# Antibody variants against a cold shock domain protein

A lysine on a loop of the target reaches both chains of the starting antibody, meeting aromatic rings from the heavy chain (HC) and aspartates from the light chain (LC). The target is a cold shock domain-containing protein from Gammaproteobacteria, and the binder is an Fv.

Target: MEDPEYYKGIINTYNHLKGFGFIRREKGKDVFFFFEDFIERNANITIGDTVKFIIEKKPKGPRAFKIEVVSGIDQH

Starting design: VH: QVQLVQSGAEVKKPGSSVKVSCKASGYTSSFFNAHWVRQAPGQGLEWIGVINVYGGETAYNQKFKGRATITADKSTSTAYMELSSLRSEDTAVYYCARPLVRWATYSSSLVVWGQGTLVTVSS VL: QIQLTQSPSSLSASVGDRVTITCSASSSVSYIYWYQQKPGKAPKAWIYKTSYLESGVPSRFSGSGSGTDYTLTISSLQPEDFATYYCQQDENDIYTFGGGTKVEIK

Co-folded model of the target and the binder:
């Protein structure tokens, strides 16, 4: 298994009832995700969280997978 | 592929309650919303409500709020709809139905339907 | 909740006719979904997001519209198209169905 290219983005929208949302990237269109696309089962999905993910693109558009919330701040 | 199998027909008296089950079989990772829709004899489709099977979030048709309770057991991929204070006009076929997540989009179209459960309410 | 009014409630047409069914919403919606139902069977999803045909739906079917006014059209009616057609919307996660349009052959 090759190392995939990881992207960073911010959870822009999430519909808790339907279980889908979009990740906003610095450049490009928002990327669709489904709640099952998170690595962590039953992840707490919060609008505004920074995430890392991989993108798989098909004719019907890109979709995010292996999504993880990124806690980028350690206090010393 | 995915099948939705509902519990059997029921005959109920006015004032009682009924609980209908809907079990998903086959591949289910894309079918987390379970909807309930009813159809009285010779009548149209009437949406009752929806549950997110994994998260438990619900939404209801205002007409049924207070009488309908939709629940789920994600470990068995089963959704339930309970309707209380039954009246004769609640006589209908009750369907469960689920949408599909298409590749990079969510479609609200109810693509998978159960076989229906006839609930007859009579004195 | 948004009410959907379908017109006509029923129609009779000949094989080969062009058939148009309307669905009017009480307020603006983003999308309309269409279902076909034959007697004794569960509804079948037919058109999603206003204009996209579900898998297996013949190309003689089309959907269009925006805002409050939507249509389903059958360009050349076939014997297997006998059914009742329902529109549906889900604005703000609250589903409603239209009253249905029954299509019968003369």
């Amino acid at each position: 298994m090759e190392d995939p290219e990881y992207y960073k983005g911010i959870i822009n929208t999430y519909n808790h009832l339907k279980g889908f949302g979009f990740i906003r990237r610095e450049k490009g269109k928002d990327v669709f995700f489904f709640f099952e696309d998170f690595i962590e089962r039953n992840a707490n999905i919060t609008i505004g969280d920074t995430v890392k993910f991989i993108i798989e693109k098909k004719p019907k558009g890109p979709r995010a997978f292996k999504i993880e919330v990124v806690s980028g701040i350690d206090q010393h | 592929q995915v099948q939705l199998v509902q519990s059997g027909a029921e005959v109920k008296k006015p004032g009682s309650s009924v609980k209908v089950s809907c079990k998903a079989s086959g591949y289910t990772s894309s079918f987390f919303n379970a909807h309930w829709v009813r159809q009285a004899p010779g009548q149209g489709l009437e949406w009752i409500g929806v549950i997110n099977v994994y998260g438990g979030e619900t939404a209801y048709n205002q007409k049924f709020k207070g009488r309908a309770t939709i629940t789920a057991d994600k470990s068995t991929s089963t959704a339930y709809m309970e309707l209380s204070s039954l009246r004769s006009e609640d006589t209908a076929v009750y369907y469960c139905a689920r949408p599909l997540v298409r590749w990079a989009t969510y479609s609200s179209s109810l693509v998978v339907w159960g076989q229906g459960t006839l609930v007859t309410v009579s004195s | 909740q948004i009410q959907l009014t379908q017109s006509p409630s029923s129609l009779s047409a000949s094989v080969g006719d062009r058939v148009t069914i309307t669905c009017s919403a009480s307020s603006s919606v983003s999308y309309i979904y269409w279902y076909q139902q034959k007697p004794g069977k569960a509804p079948k999803a037919w058109i999603y997001k206003t204009s996209y045909l579900e898998s297996g739906v013949p190309s003689r079917f089309s959907g269009s519209g925006s805002g409050t006014d939507y249509t389903l059209t059958i360009s050349s009616l076939q014997p297997e198209d006998f059914a009742t057609y329902y529109c549906q919307q889900d604005e703000n996660d609250i589903y409603t169905f239209g009253g249905g349009t029954k299509v019968e052959i003369k």

All structures here, and all gains or losses in binding, are computed rather than measured. Numbering is sequential along each chain. Binder residues carry HC or LC, and all others belong to the target. Each variant is built on and compared with the baseline, the best design so far, and its substitutions are kept only where stated.

## HC Glu57Trp and LC Asp93Lys

HC Glu57 rests against Leu17. LC Asp93 also touches Leu17, hydrogen-bonds to Asn15 and forms a salt bridge with Lys18. Do these substitutions weaken or strengthen association with the target?

Prediction: They weaken it greatly, leaving no reliable pose. Charge repulsion at Lys18 and crowding by tryptophan are both plausible, but this variant cannot separate them.

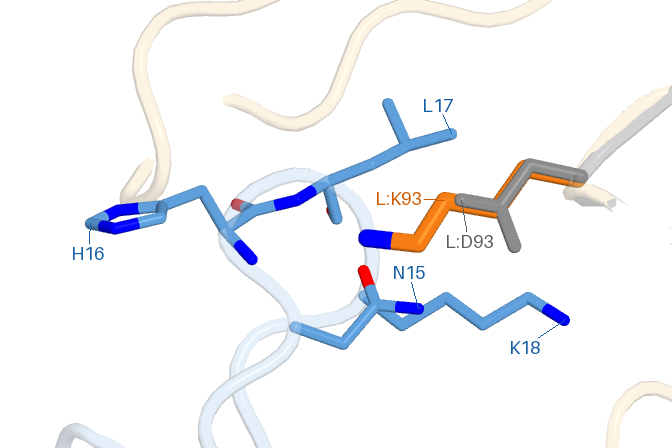
LC Asp93Lys on the earlier pose near Asn15, His16, Leu17 and Lys18, with the old side chain gray, the new one orange and target residues blue. Dashes in these pictures mark polar contacts in a single prediction; some don't hold up in repeat predictions, and the text doesn't count them.

## HC Asn33Asp

HC Asn33, in CDR-H1, hydrogen-bonds to the backbone of Leu17. Imagine the baseline with aspartate here instead. How would its affinity compare?

Prediction: Much lower, with no dependable model of the complex. Asparagine can donate a hydrogen bond to a backbone carbonyl and aspartate cannot, which may explain the loss.

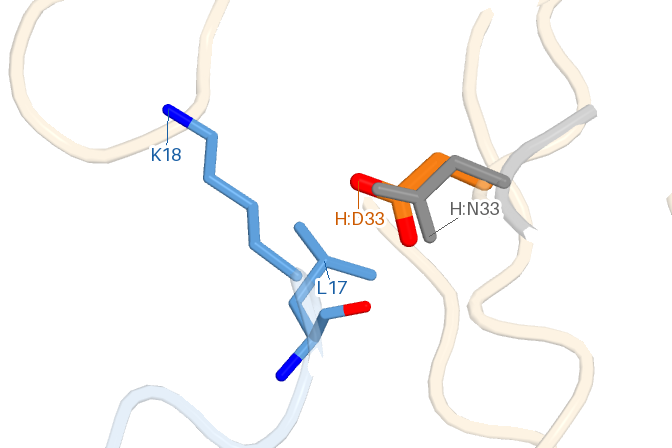
HC Asn33Asp on the earlier pose, beside Leu17 and Lys18.

## HC Ala104Ile and LC Asp93Thr

HC Ala104, in CDR-H3, lies against Gly61, while LC Asp93, in CDR-L3, engages Asn15, Leu17 and Lys18. How does this pair of substitutions look for binding?

Prediction: Very poor; binding deteriorates sharply and the pose is uncertain. Threonine cannot keep the salt bridge and isoleucine needs more room, so either could contribute.

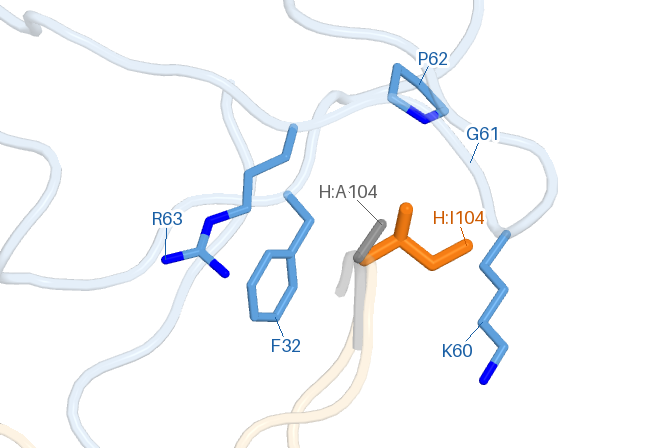
HC Ala104Ile on the earlier pose, near Phe32, Lys60, Gly61 and Arg63.

## HC Trp103Gly

HC Trp103, in CDR-H3, spreads across Glu56, Lys58, Lys60, Arg63 and Phe65. It hydrogen-bonds to the Gly61 backbone, and its own backbone bonds to Arg63. Is glycine likely to make the binder stickier?

Prediction: Yes, far stickier, and this variant becomes the baseline. The backbone bond to Arg63 survives, and neighboring HC Ala104 now settles against Phe32, Lys58 and Arg63. Despite its many contacts, the bulky tryptophan may have kept the loop from seating well.

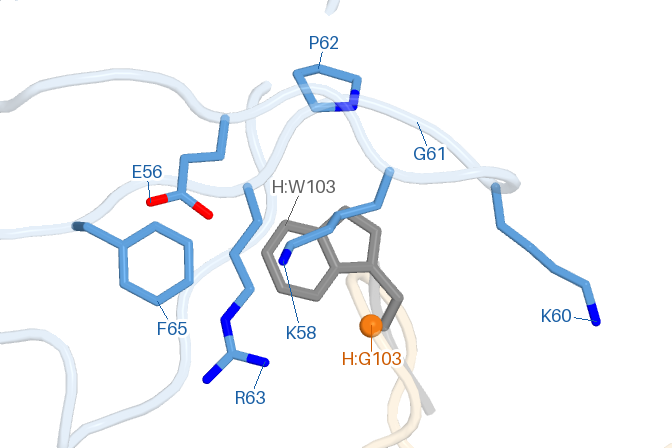
HC Trp103Gly with Glu56, Lys58, Lys60, Gly61, Arg63 and Phe65.

## HC Tyr106Ile

HC Tyr106, further along CDR-H3, leans on Lys18 and Phe20. Is isoleucine an upgrade over the baseline for binding?

Prediction: No, it is a severe downgrade, with no trustworthy pose. A flat ring probably fits against the lysine and phenylalanine in a way that a shorter, branched side chain cannot.

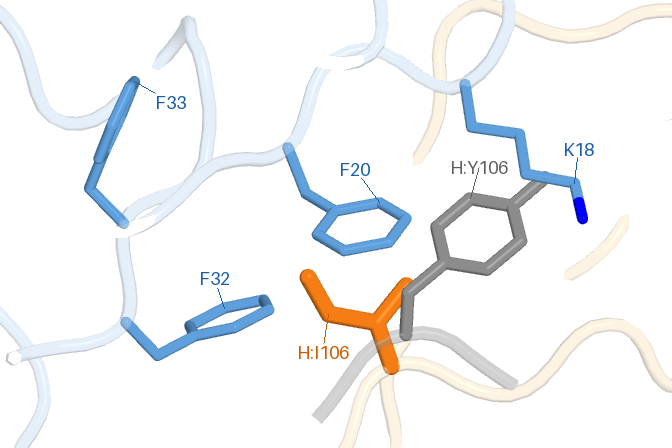
HC Tyr106Ile on the earlier pose, near Lys18, Phe20, Phe32 and Phe33.

## LC Tyr52Lys

LC Tyr52, in CDR-L2, lies against Lys60. For binding, is the lysine variant an upgrade or a downgrade?

Prediction: A large downgrade, and the binder cannot be placed with confidence. The new positive charge likely repels Lys60.

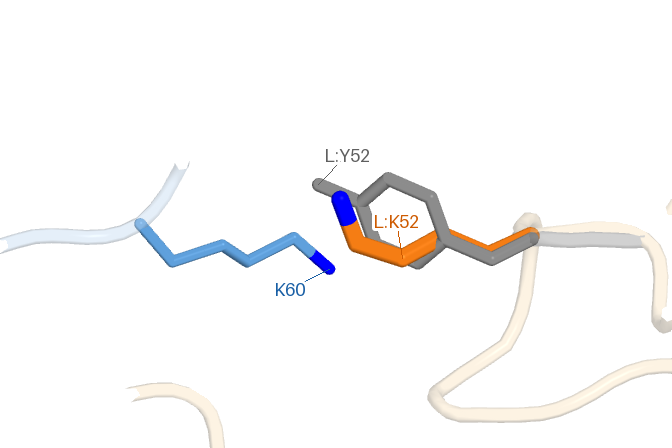
LC Tyr52Lys on the earlier pose, beside Lys60.

## HC Glu57Trp

In the current baseline, HC Glu57 of CDR-H2 touches His16 and Leu17. Does tryptophan alone weaken or strengthen the association?

Prediction: It weakens it greatly, and no clear pose emerges. The indole may be too bulky beside this target loop. Since this substitution is damaging by itself, the effect of its earlier partner, LC Asp93Lys, remains unknown.

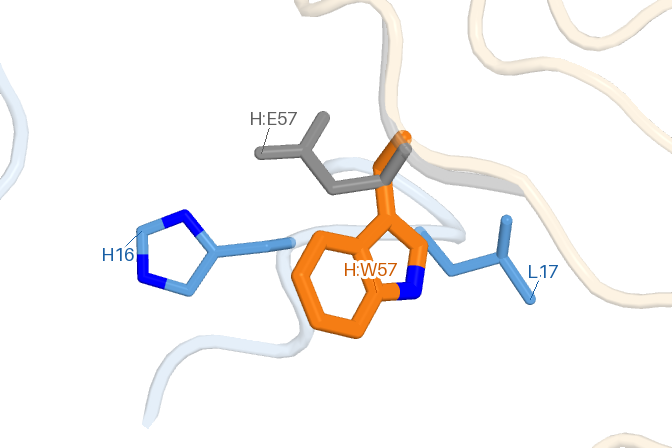
HC Glu57Trp on the earlier pose, beside His16 and Leu17.

## HC Thr58Met and HC Tyr106Glu

HC Thr58 only grazes Leu17, whereas HC Tyr106 sits against Lys18 and Phe20. With both substituted, how would affinity compare with the baseline?

Prediction: Far lower, without a credible pose. Glutamate could in principle pair with Lys18, but it removes the ring, as isoleucine does. That is a plausible cause, although the methionine may also contribute.

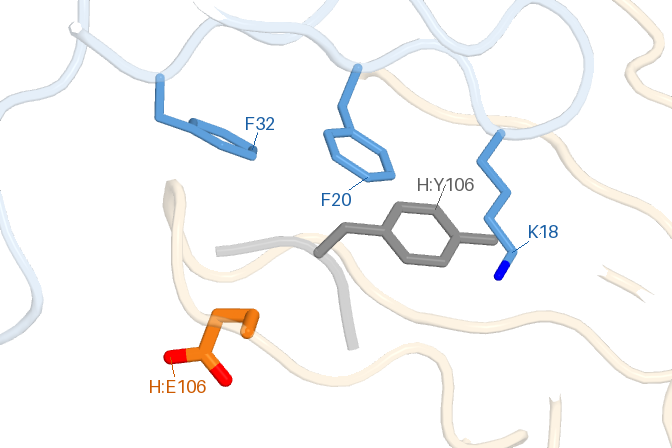
HC Tyr106Glu on the earlier pose, near Lys18, Phe20 and Phe32.

## HC Thr105Leu

HC Thr105, in CDR-H3, makes glancing contact with the target's Phe32 and Lys60. How does leucine look for binding?

Prediction: Very poor; binding falls steeply and the pose is unresolved. A larger, purely nonpolar side chain may be ill suited to a spot beside the charge of Lys60.

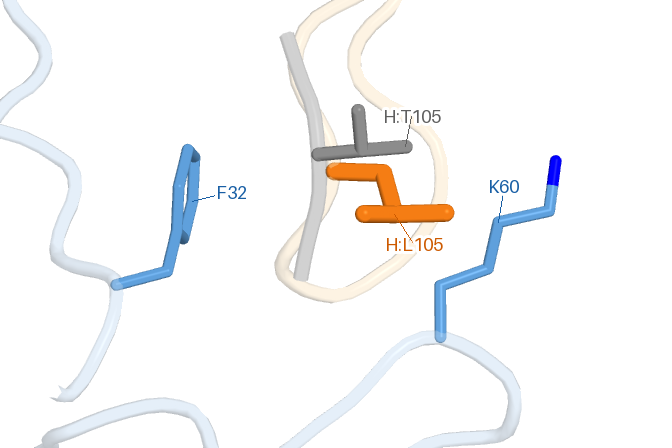
HC Thr105Leu on the earlier pose, near Phe32 and Lys60.

## HC Val101Trp

HC Val101, also in CDR-H3, nestles against Phe32 and Phe34 on a target strand. Is tryptophan likely to make the binder stickier?

Prediction: No, much less sticky, with no reliable picture of the new contacts. The aromatic patch suits a hydrophobic partner, but there is probably too little space for one this large.

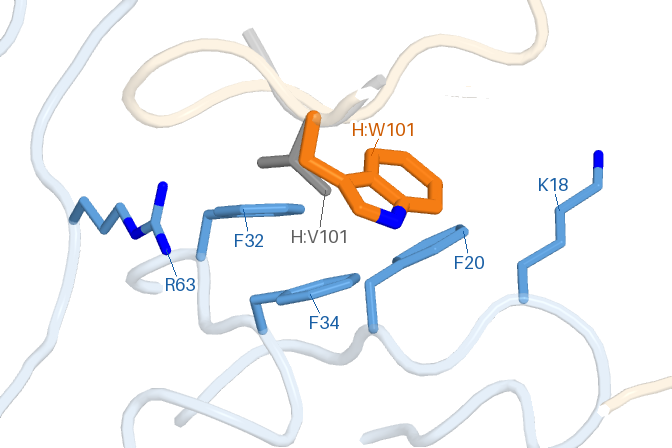
HC Val101Trp with Lys18, Phe20, Phe32, Phe34 and Arg63.

## HC Gly55Asn and HC Glu57Leu

In CDR-H2, HC Gly55 has no consistent target contact, and HC Glu57 touches His16 and Leu17. Is this pair of substitutions an upgrade for binding?

Prediction: Yes, it is an upgrade, and both join the baseline. HC Asn55 hydrogen-bonds to the His16 backbone, while HC Leu57 rests against the same residue. The added bond, the nonpolar contact or both could account for the gain.

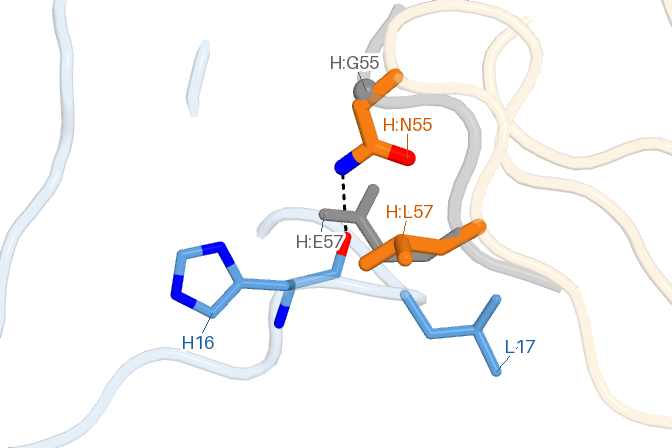
HC Glu57Leu and HC Gly55Asn with His16 and Leu17.

## LC Tyr52Asn

The ring of LC Tyr52 contacts Lys60. For binding, is the asparagine variant an upgrade or a downgrade?

Prediction: Neither; it is a sideways move, so tyrosine stays. LC Asn52 hydrogen-bonds to Lys60, which may compensate for the lost ring. Tolerance of a neutral amide supports the idea that lysine's problem here is its charge.

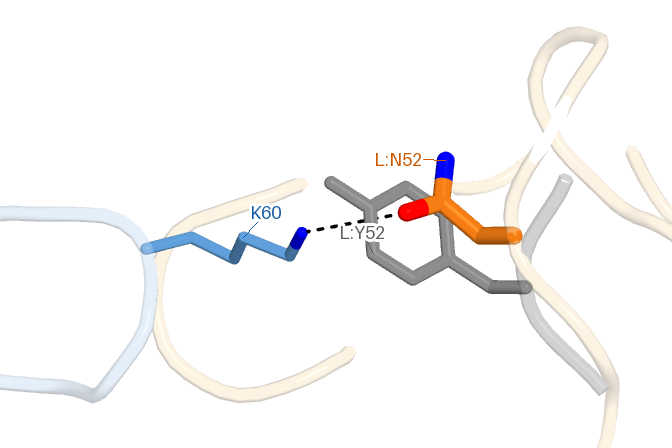
LC Tyr52Asn beside Lys60.

## HC Phe32Ile and HC Ala104Ile

HC Phe32, in CDR-H1, meets Phe34 and Phe35. HC Ala104 fits against the target's Phe32, Lys58 and Arg63. Does isoleucine at both positions weaken or strengthen the association?

Prediction: It weakens it. Both positions keep their partners, with HC Ile32 adding Lys18 and HC Ile104 adding Lys60 and Gly61, but LC Tyr52 loses Lys60. Lost aromatic packing or a displaced lysine might outweigh the added contacts; neither substitution can be singled out.

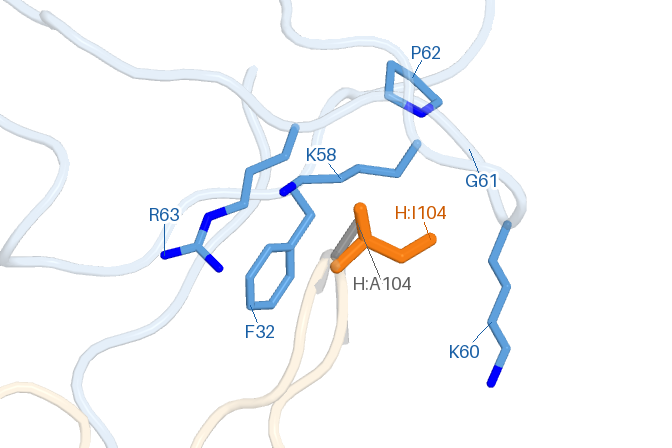
HC Ala104Ile with Phe32, Lys58, Lys60, Gly61 and Arg63.

## HC Ala59Trp

HC Ala59, in CDR-H2, just brushes Leu17. Imagine a binder that differs from the baseline only by tryptophan here. How would its affinity compare?

Prediction: Lower. HC Trp59 presses against Leu17, and HC Phe32 gains contact with Lys18. These contacts do not explain the decline.

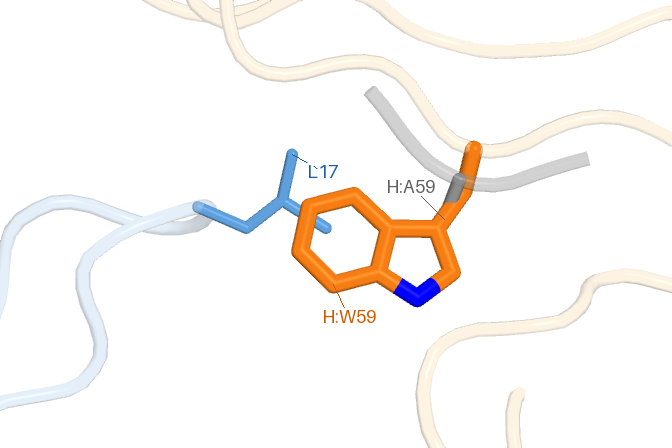
HC Ala59Trp beside Leu17.

## HC Ser30Ala and HC Val101Asp

HC Ser30, in CDR-H1, hydrogen-bonds to Glu36 on a target helix, and HC Val101 sits on the target's Phe32 and Phe34. How do these substitutions look for binding?

Prediction: Poor; binding deteriorates. HC Ala30 scarcely reaches Glu36. HC Asp101 keeps Phe34 and forms a salt bridge with Arg63, but loses Phe32. Nearby, HC Ala104 trades Phe32 and Arg63 for Lys60, and HC Tyr106 gains Phe34. The salt bridge seems not to repay the missing hydrogen bond, the rearranged packing or both.

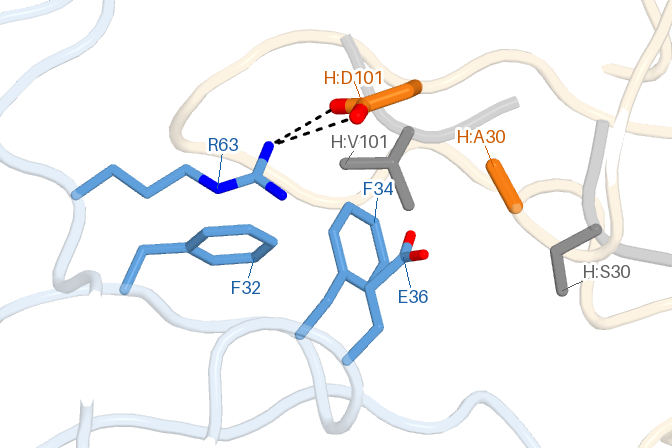
HC Val101Asp and HC Ser30Ala with Phe32, Phe34, Glu36 and Arg63.

## HC Ser108Lys

HC Ser108, in CDR-H3, lightly touches Lys18. Is lysine likely to make the binder stickier?

Prediction: No, far less sticky, and no convincing pose remains. A long, positive side chain could repel Lys18 or disturb its salt bridges to the LC.

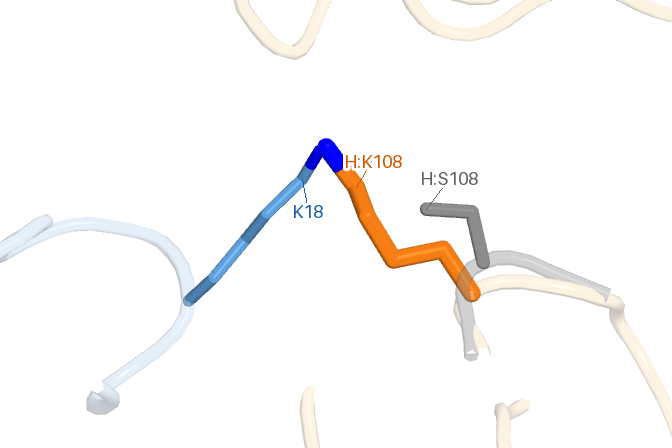
HC Ser108Lys on the earlier pose, beside Lys18.

## HC Leu57Val

HC Leu57 rests against His16. Is the smaller valine an upgrade over the baseline for binding?

Prediction: No, it is a sideways move, and leucine stays. HC Val57 contacts Leu17 instead, apparently exchanging one modest contact for another of similar worth.

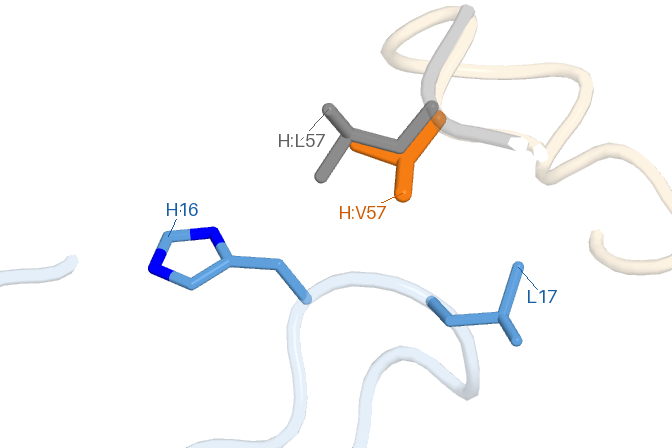
HC Leu57Val with His16 and Leu17.

## HC Thr105Glu

In this baseline, HC Thr105 only skims the target's Phe32. For binding, is the glutamate variant an upgrade or a downgrade?

Prediction: An upgrade, and it is kept. HC Glu105 lies against Lys60. No salt bridge is modelled, but attraction between opposite charges could explain why glutamate helps where leucine hurts.

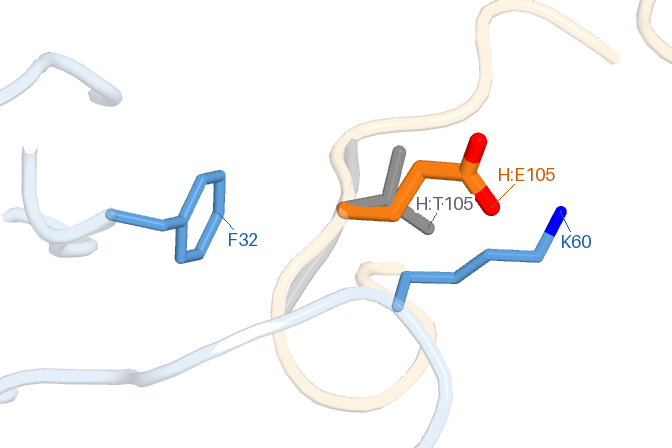
HC Thr105Glu with Phe32 and Lys60.

## HC Gly55Asn, Glu57Leu, Trp103Gly and Thr105Glu together

The best design overall carries these four HC substitutions. It is predicted to bind far better than the starting design, and its interface is modelled with confidence.

Final design: VH: QVQLVQSGAEVKKPGSSVKVSCKASGYTSSFFNAHWVRQAPGQGLEWIGVINVYNGLTAYNQKFKGRATITADKSTSTAYMELSSLRSEDTAVYYCARPLVRGAEYSSSLVVWGQGTLVTVSS VL: QIQLTQSPSSLSASVGDRVTITCSASSSVSYIYWYQQKPGKAPKAWIYKTSYLESGVPSRFSGSGSGTDYTLTISSLQPEDFATYYCQQDENDIYTFGGGTKVEIK

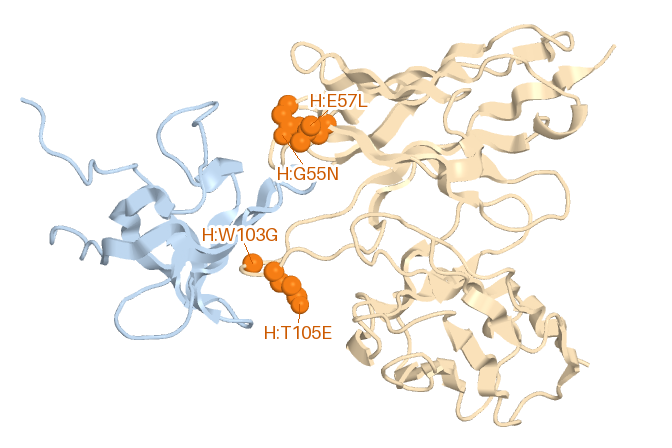
The whole final complex, with the target pale blue, the binder pale orange and side chains that differ from the start as orange spheres.

## What this target wants from a binder

Around Lys18, the predictions favor acidic and aromatic partners. LC Asp90 and LC Asp93 supply salt bridges, HC Ser108 adds a hydrogen bond, and the ring of HC Tyr106 spans Lys18, Phe20 and Phe32. The backbone at His16 and Leu17 suits neutral amides, provided by HC Asn33, HC Asn52 and HC Asn55. Moderate nonpolar side chains complete that patch: HC Val50, and leucine or valine at HC position 57.

On the target's Phe32, Phe34 and Phe35, the favored design places compact HC Val101 and HC Ala104 and the rings of HC Phe32 and HC Tyr54, with HC Ser30 bonding to nearby Glu36. HC Gly103 holds Arg63 through its backbone alone. Lys60 is best matched by HC Glu105 and a neutral, hydrogen-bonding tyrosine or asparagine at LC position 52.

The predictions disfavor positive charge beside Lys18 or Lys60, aspartate at HC position 33, leucine at HC position 105 and loss of the HC Tyr106 ring. They also disfavor tryptophan at HC positions 57, 59, 101 and 103, even where it touches more of the target.